# Designing a minibinder against a DUF2271 domain-containing protein

The target, a DUF2271 domain-containing protein from Pseudomonadota: MGTPTDTRPPTAWVGAALALGLACGPAAAAGLSLDVTLPEVQTGPVHRPYLAAWVERPADQSVAGTLAVWYDQRLRDNLGTTWLRNLRTWWRKAGETLVLPADGVSGPTRPSGRHTLRFGPDHPVLAGLPAGEYNLVVEVAREQGGRELLRAPFQWQGAAAGAAAAQAHVNGTSEIAAIQVGAGR

The starting design, a 91-residue minibinder: MKLSDFEYVSLEGPYTSDIKYDSYKIVYKRKVKDKDGKEIDDILYIYALYDKKTKKYKVEEVNLKLNKKLGIKDDLIMTKEEMIKYFGIKQ

Structure prediction before any mutation:
Amino acid sequence: MGTPTDTRPPTAWVGAALALGLACGPAAAAGLSLDVTLPEVQTGPVHRPYLAAWVERPADQSVAGTLAVWYDQRLRDNLGTTWLRNLRTWWRKAGETLVLPADGVSGPTRPSGRHTLRFGPDHPVLAGLPAGEYNLVVEVAREQGGRELLRAPFQWQGAAAGAAAAQAHVNGTSEIAAIQVGAGR
Amino acid sequence: MKLSDFEYVSLEGPYTSDIKYDSYKIVYKRKVKDKDGKEIDDILYIYALYDKKTKKYKVEEVNLKLNKKLGIKDDLIMTKEEMIKYFGIKQ
């Protein structure tokens, strides 16, 4: 009778209105963007690093999905994939079972400098990804060189919003200068 | 080819860490000759995980045949002191 028929309890109105407001806001950009800055290497033979980027659940660090794998695609007989085992964390958690090359995931190794990867909300990993807190993890390994792994947190807003919120920036120390994670524009 | 053919260089890491593991690389080298007879370094990496729960190290199989070719025992799980002794690690 004096019950909240007009949704004065904030459940339906607040939740739905907030979801619509967030979907209409500037943070509702499509997808996920990752910038990786690879440093200039000053010692020894210079090989371009192999790289994996994946979505990680923070509570147990399980893999929600692999977004990108950079390896030497020019070698005959898919021999570039044999070096992917040097991405120790990624290989153990995901790489052994991933069939490569895979469209939308596979790419060549890249030189030093800043590289931008954009993943649309229809990317296989993101399309089914529940809203929540995640880490974007980047691991590199360079032949006759170093290894490094960085984690950048992001908020995934689910299929309706289809976007990450807010930027995160993480500096590295050796084989990755920095990563930056944000909305997919 | 055996691990004893190589000289220990360094223990490097952790390169990566997660909730379960710290990842390490053990570096070795040996002198070999290239096709022209010139002496060059042959660099070997052995990978190990430190399990944070058990406080033990285990050797990772990175290249499917390499550890076996080197005579490294399968399923090695070691204390730090055992790993140091087994791999000739110098501090």
């Amino acid at each position: 009778m004096g019950t909240p028929t007009d949704t004065r309890p904030p459940t339906a109105w607040v939740g739905a209105a907030l979801a619509l407001g967030l979907a209409c806001g500037p943070a509702a950009a499509a997808g996920l963007s990752l910038d990786v800055t690879l440093p200039e290497v000053q010692t020894g033979p210079v090989h371009r690093p192999y790289l994996a980027a994946w979505v990680e659940r923070p509570a147990d660090q399980s893999v929600a999905g692999t977004l990108a794998v950079w390896y030497d695609q020019r070698l005959r007989d898919n021999l570039g994939t044999t070096w992917l085992r040097n991405l120790r964390t990624w290989w153990r958690k995901a790489g052994e079972t991933l069939v490569l090359p895979a469209d939308g995931v596979s790419g060549p190794t890249r030189p030093s400098g800043r590289h931008t990867l954009r993943f649309g909300p229809d990317h296989p990993v993101l399309a089914g990804l529940p809203a929540g807190e995640y880490n974007l993890v980047v691991e590199v390994a360079r032949e006759q060189g170093g290894r490094e792994l960085l984690r950048a947190p992001f908020q995934w807003q689910g299929a309706a919003a289809g976007a990450a919120a807010a930027q995160a920036h993480v500096n590295g120390t050796s084989e990755i200068a920095a990563i930056q994670v944000g909305a997919g524009r | 080819m055996k691990l004893s053919d190589f000289e220990y260089v360094s223990l490097e890491g952790p390169y990566t860490s997660d909730i379960k593991y710290d990842s390490y690389k053990i570096v070795y080298k040996r002198k070999v000759k290239d096709k022209d007879g010139k002496e060059i370094d042959d660099i070997l990496y052995i990978y190990a995980l430190y399990d944070k729960k058990t406080k033990k190290y285990k050797v990772e199989e990175v290249n499917l045949k390499l550890n076996k070719k080197l005579g490294i025992k399968d399923d090695l799980i070691m204390t730090k002191e055992e790993m140091i002794k087994y791999f000739g690690i110098k501090q």

The target site is rich in positive charge. Its helices contribute R85, N86, R88, T89, R92 and K93, its strands G145, R147, L149 and R151, and its loops A59, D60, Q61 and Q144. The binder meets it with a loop spanning Y15 to I19, strand residues including Y21, K25, Y47 and L49, and another loop carrying E60 and V62.

All structures and binding outcomes here are computed predictions, not measurements. Each round makes one change to the reference, the best design so far, and is judged against it.

Round 1. E60->Q is predicted to weaken binding. In the starting design, binder loop residue E60 lies against target R88 and forms a salt bridge with it. Glutamine has nearly the same shape but no charge, so the lost attraction is the likely cause, although the variant cannot be placed reliably on the target. E60 stays.

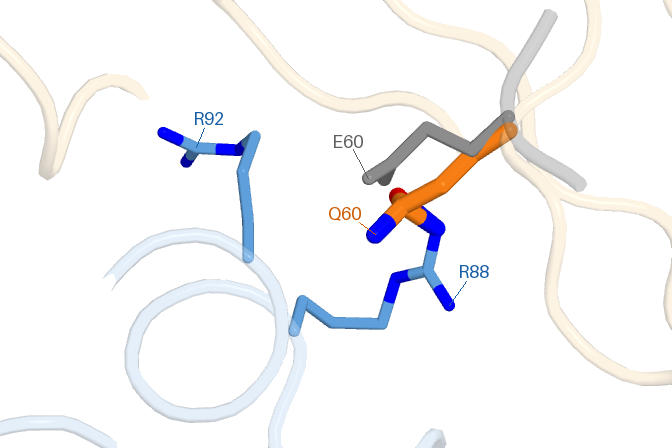
E60->Q beside target R88 and R92, with the old side chain in gray, the new one in orange and target residues in blue. The close-ups each come from a single predicted structure, whose polar contacts are dashed; the discussion ignores those that don't recur across predictions.

Round 2. Y45->T gives a poorer predicted binder. From the binder's third strand, Y45 just reaches target Q144 and G145. Threonine suits a strand but may be too short to span that gap. The variant's position is too uncertain to confirm this, and tyrosine is kept.

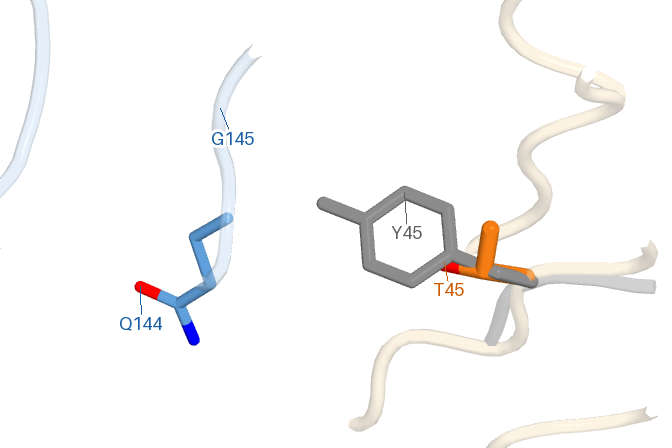
Y45->T near target Q144 and G145, with the variant overlaid on the earlier design's pose.

Round 3. L49->Y is predicted to impair binding. Binder L49, on the same strand, rests against target R92, whose side chain offers a hydrocarbon stem as well as a charged tip. A bulkier ring may not fit there, though no dependable model of the new contacts emerges. Leucine remains.

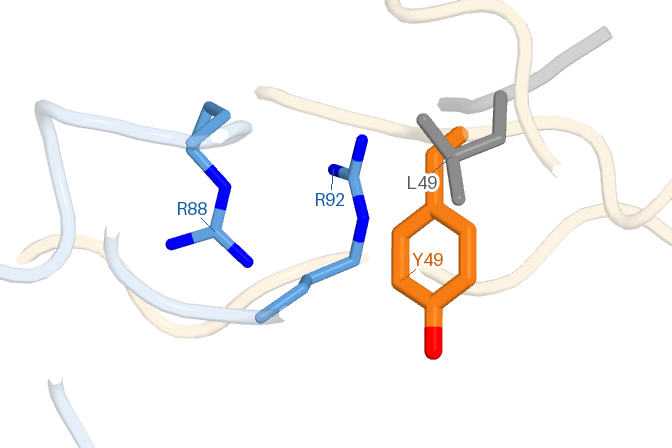
L49->Y with target R88 and R92.

Round 4. L64->P is predicted to strengthen binding. Binder loop residue L64 only grazes target R85, and proline has no lasting contact with the target. The binder shifts, however: its S17 gains a hydrogen bond to target R92, while its T16 leaves target L149. Proline restricts the backbone, so it may help by shaping the loop. This variant becomes the reference.

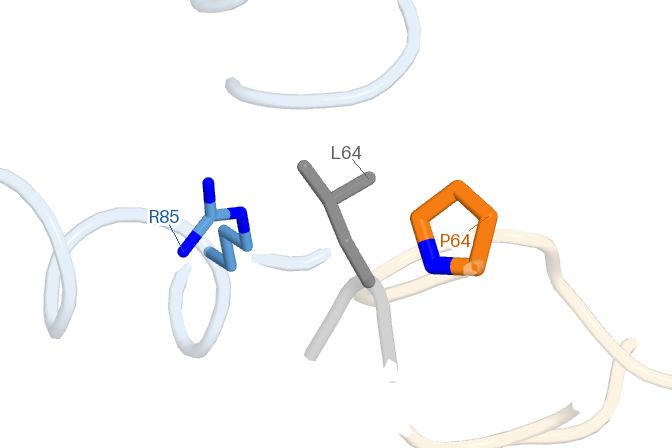
L64->P with target R85.

Round 5. S17->D brings a predicted gain. Binder S17 touches target T89 and hydrogen-bonds to target R92. Aspartate trades these for a salt bridge to target R147 and contact with target L149, keeping the backbone hydrogen bond to target R151. Binder D18 loses its close packing with target K93, and binder V62 loses a backbone hydrogen bond to target R85. The new charge pair plausibly outweighs these losses, and D17 is carried forward.

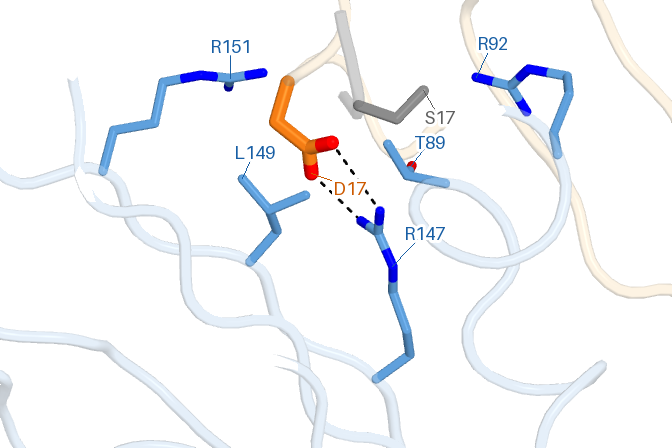
S17->D among target T89, R92, R147, L149 and R151.

Round 6. E61->L is predicted to be deleterious. Binder loop residue E61 merely brushes target E96, and leucine finds no consistent partner. Removing an acid near another acid might seem helpful, so the contacts do not explain this result. The reference is unchanged.

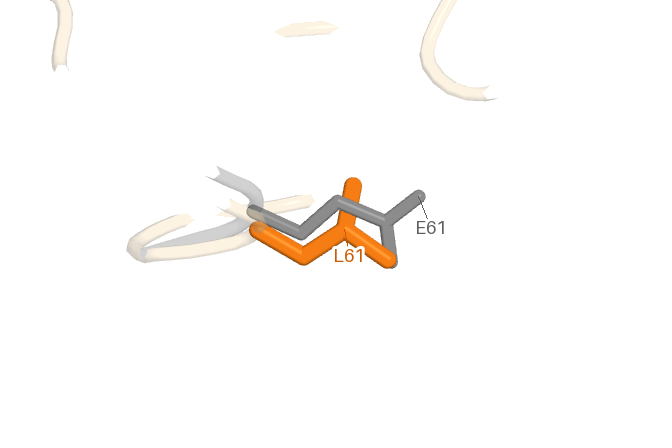
E61->L, with no target residue near enough to be drawn.

Round 7. N63->Q is predicted to improve binding. Binder loop residue N63 sits against target R85, whereas glutamine, the same amide on a longer stem, only skims it. Nothing in the contacts accounts for the benefit. Q63 joins P64 and D17 in the reference.

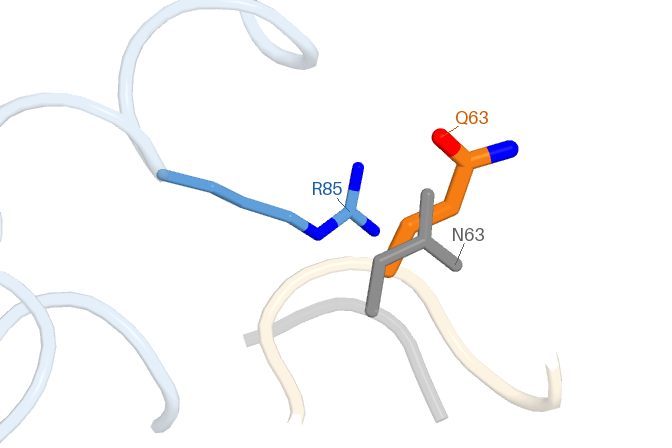
N63->Q with target R85.

Round 8. Y21->Q causes a large predicted loss. Y21, on the binder's second strand, has only a glancing contact with target R92. Glutamine makes no stable contact, and the binder adopts a different pose. The ring may therefore support the binder's own structure or orientation more than it grips the target. Y21 is retained.

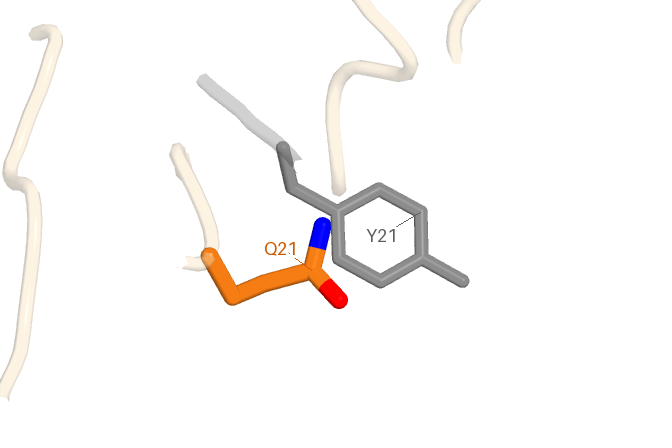
Y21->Q, with the old binder overlaid on the new pose and no target residue near enough to be drawn.

Round 9. Y15->R is predicted to weaken binding. Binder Y15 lies against target R147. Arginine keeps that contact but brings two positive charges together, and their repulsion probably unsettles this edge of the interface. Binder K25 and Y45 also lose their hydrogen bonds to the target backbone at G145 and Q144, respectively. The change is dropped.

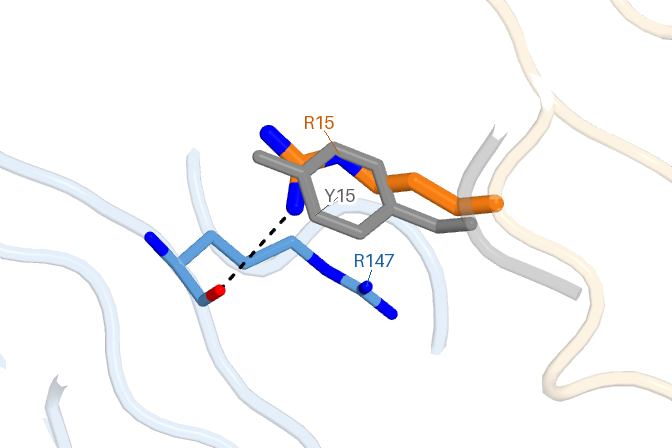
Y15->R with target R147.

Round 10. D17->S yields a poorer predicted binder. Restoring serine preserves the backbone hydrogen bond to target R151 but gives up the salt bridge to target R147 and the contact with target L149. A new contact between binder Y45 and target W83 apparently does not compensate. This agrees with round 5, now with Q63 present, and D17 stays.

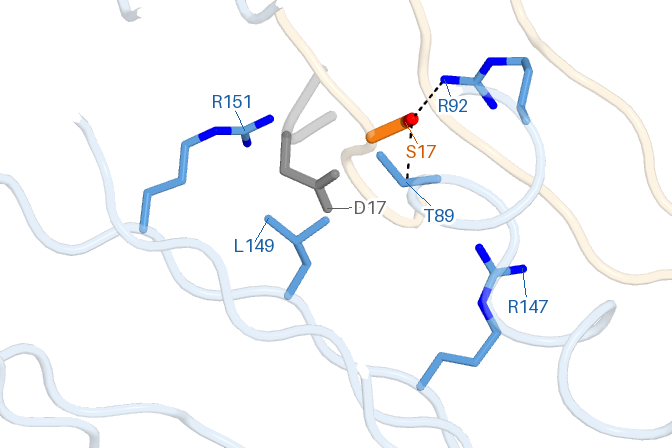
D17->S among target T89, R92, R147, L149 and R151.

Round 11. Y45->A is predicted to impair binding. In the reference, binder Y45 hydrogen-bonds to the backbone of target Q144, while alanine has no sustained contact with the target. Together with the threonine result, this suggests that the position benefits from tyrosine's long reach and polar tip. Y45 is kept.

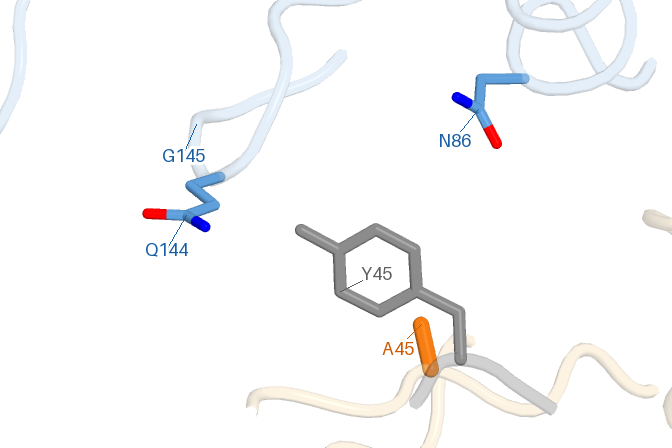
Y45->A near target N86, Q144 and G145.

Round 12. D17->T results in a predicted loss. Threonine touches target T89 and keeps the backbone hydrogen bond to target R151, but lets go of target R147 and L149. Binder D18 gains packing against target K93, while binder E60 loses a salt bridge to target R92. Both small hydroxyl side chains fall short of aspartate, which points to its charge as the useful feature. The reference stands.

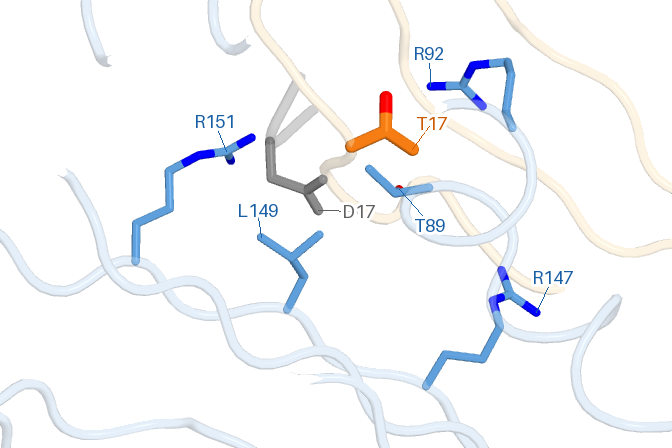
D17->T among target T89, R92, R147, L149 and R151.

Round 13. I19->E is predicted to weaken binding greatly. Both binder residues touch target Q61 and make a backbone hydrogen bond to it, so the visible differences lie elsewhere. Binder K25, E60 and V62 lose their interactions with target G145, R92 and R88, respectively. Meanwhile binder K25 hydrogen-bonds to target N86, and binder Y45 and Y47 meet target W83 and R85. An acid may be unwelcome near target D60, disturbing the wider fit. Isoleucine remains.

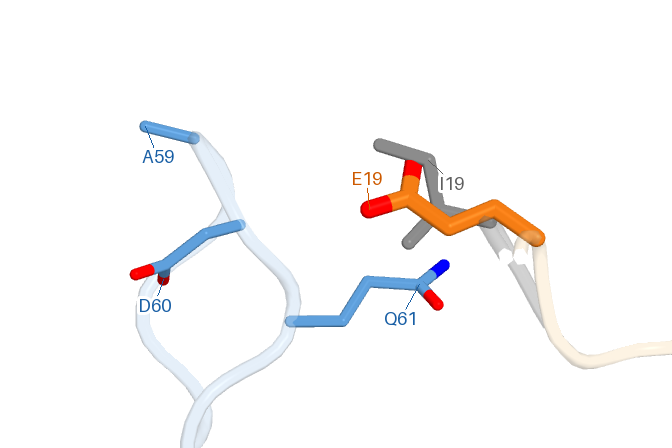
I19->E beside target A59, D60 and Q61.

Round 14. D18->Y is predicted to be strongly deleterious. Binder loop residue D18 forms a salt bridge with target K93. Tyrosine removes the charge and adds a large ring next to a basic helix. Either could be responsible, and without a trustworthy placement of the variant the two cannot be separated. D18 is retained.

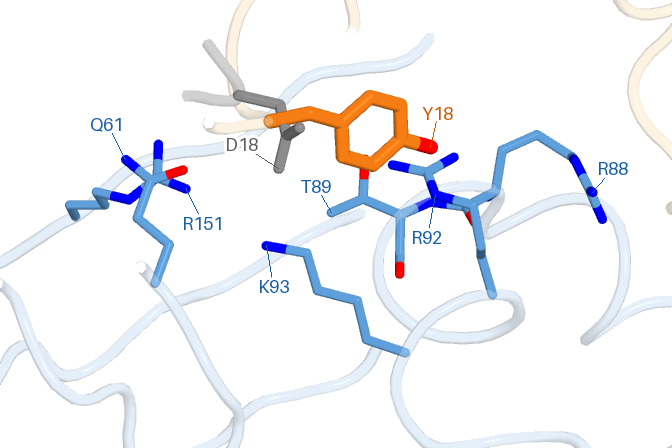
D18->Y near target Q61, R88, T89, R92, K93 and R151, with the variant overlaid on the earlier design's pose.

Round 15. I19->L makes a poorer predicted binder. Leucine preserves both interactions with target Q61 and also touches target D60, while binder Y47 picks up target R85. Yet binder K25, E60 and V62 lose the same interactions as in round 13. Since leucine is also hydrophobic, isoleucine's branching near the backbone may help seat the binder, with glutamate's charge perhaps explaining its larger penalty. I19 stays.

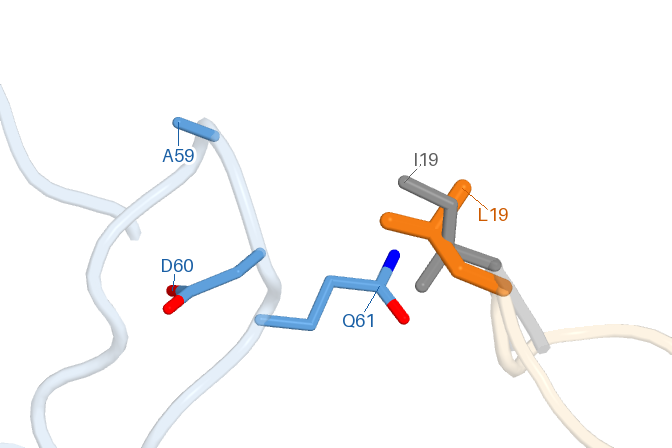
I19->L beside target A59, D60 and Q61.

The best design is the reference from round 7, which carries S17->D/N63->Q/L64->P. It is a far better predicted binder than the start, and its interface is modelled with confidence.

Its sequence: MKLSDFEYVSLEGPYTDDIKYDSYKIVYKRKVKDKDGKEIDDILYIYALYDKKTKKYKVEEVQPKLNKKLGIKDDLIMTKEEMIKYFGIKQ

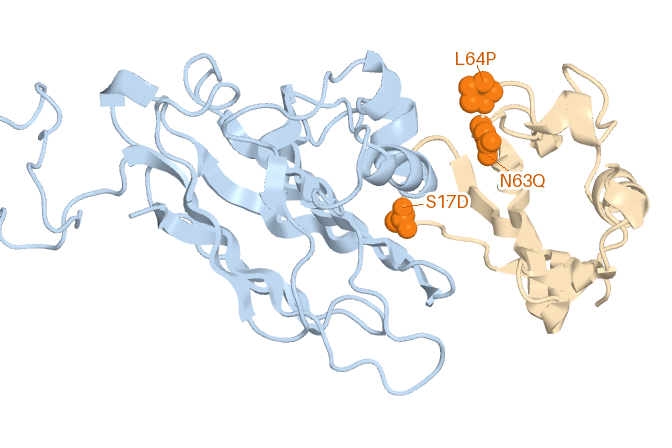
The whole final complex, with the target in pale blue, the binder in pale orange and side chains that differ from the start as orange spheres.

Against this target, the predictions favor acids placed directly opposite basic residues: binder D17 with target R147, binder D18 with target K93, and binder E60 with target R88 and R92. Every uncharged alternative tried at these positions is predicted to bind less well.

Around those charges, they favor particular shapes: binder Y15 against target R147, binder I19 against target Q61, binder L49 against target R92, and binder Y45 reaching the target backbone at Q144. Binder K25, Y47 and V62 also contact the target, but no round varies them. The preferences for binder Y21, E61, Q63 and P64 suggest that residues with little direct contact matter too.

The predictions argue against a positive charge at binder position 15, an acid or even leucine at 19, glutamine in place of the ring at 21, a short side chain at 45, and a bulky tyrosine at 18 or 49. Although the site is positive overall, negative charge appears most useful where it has a specific partner.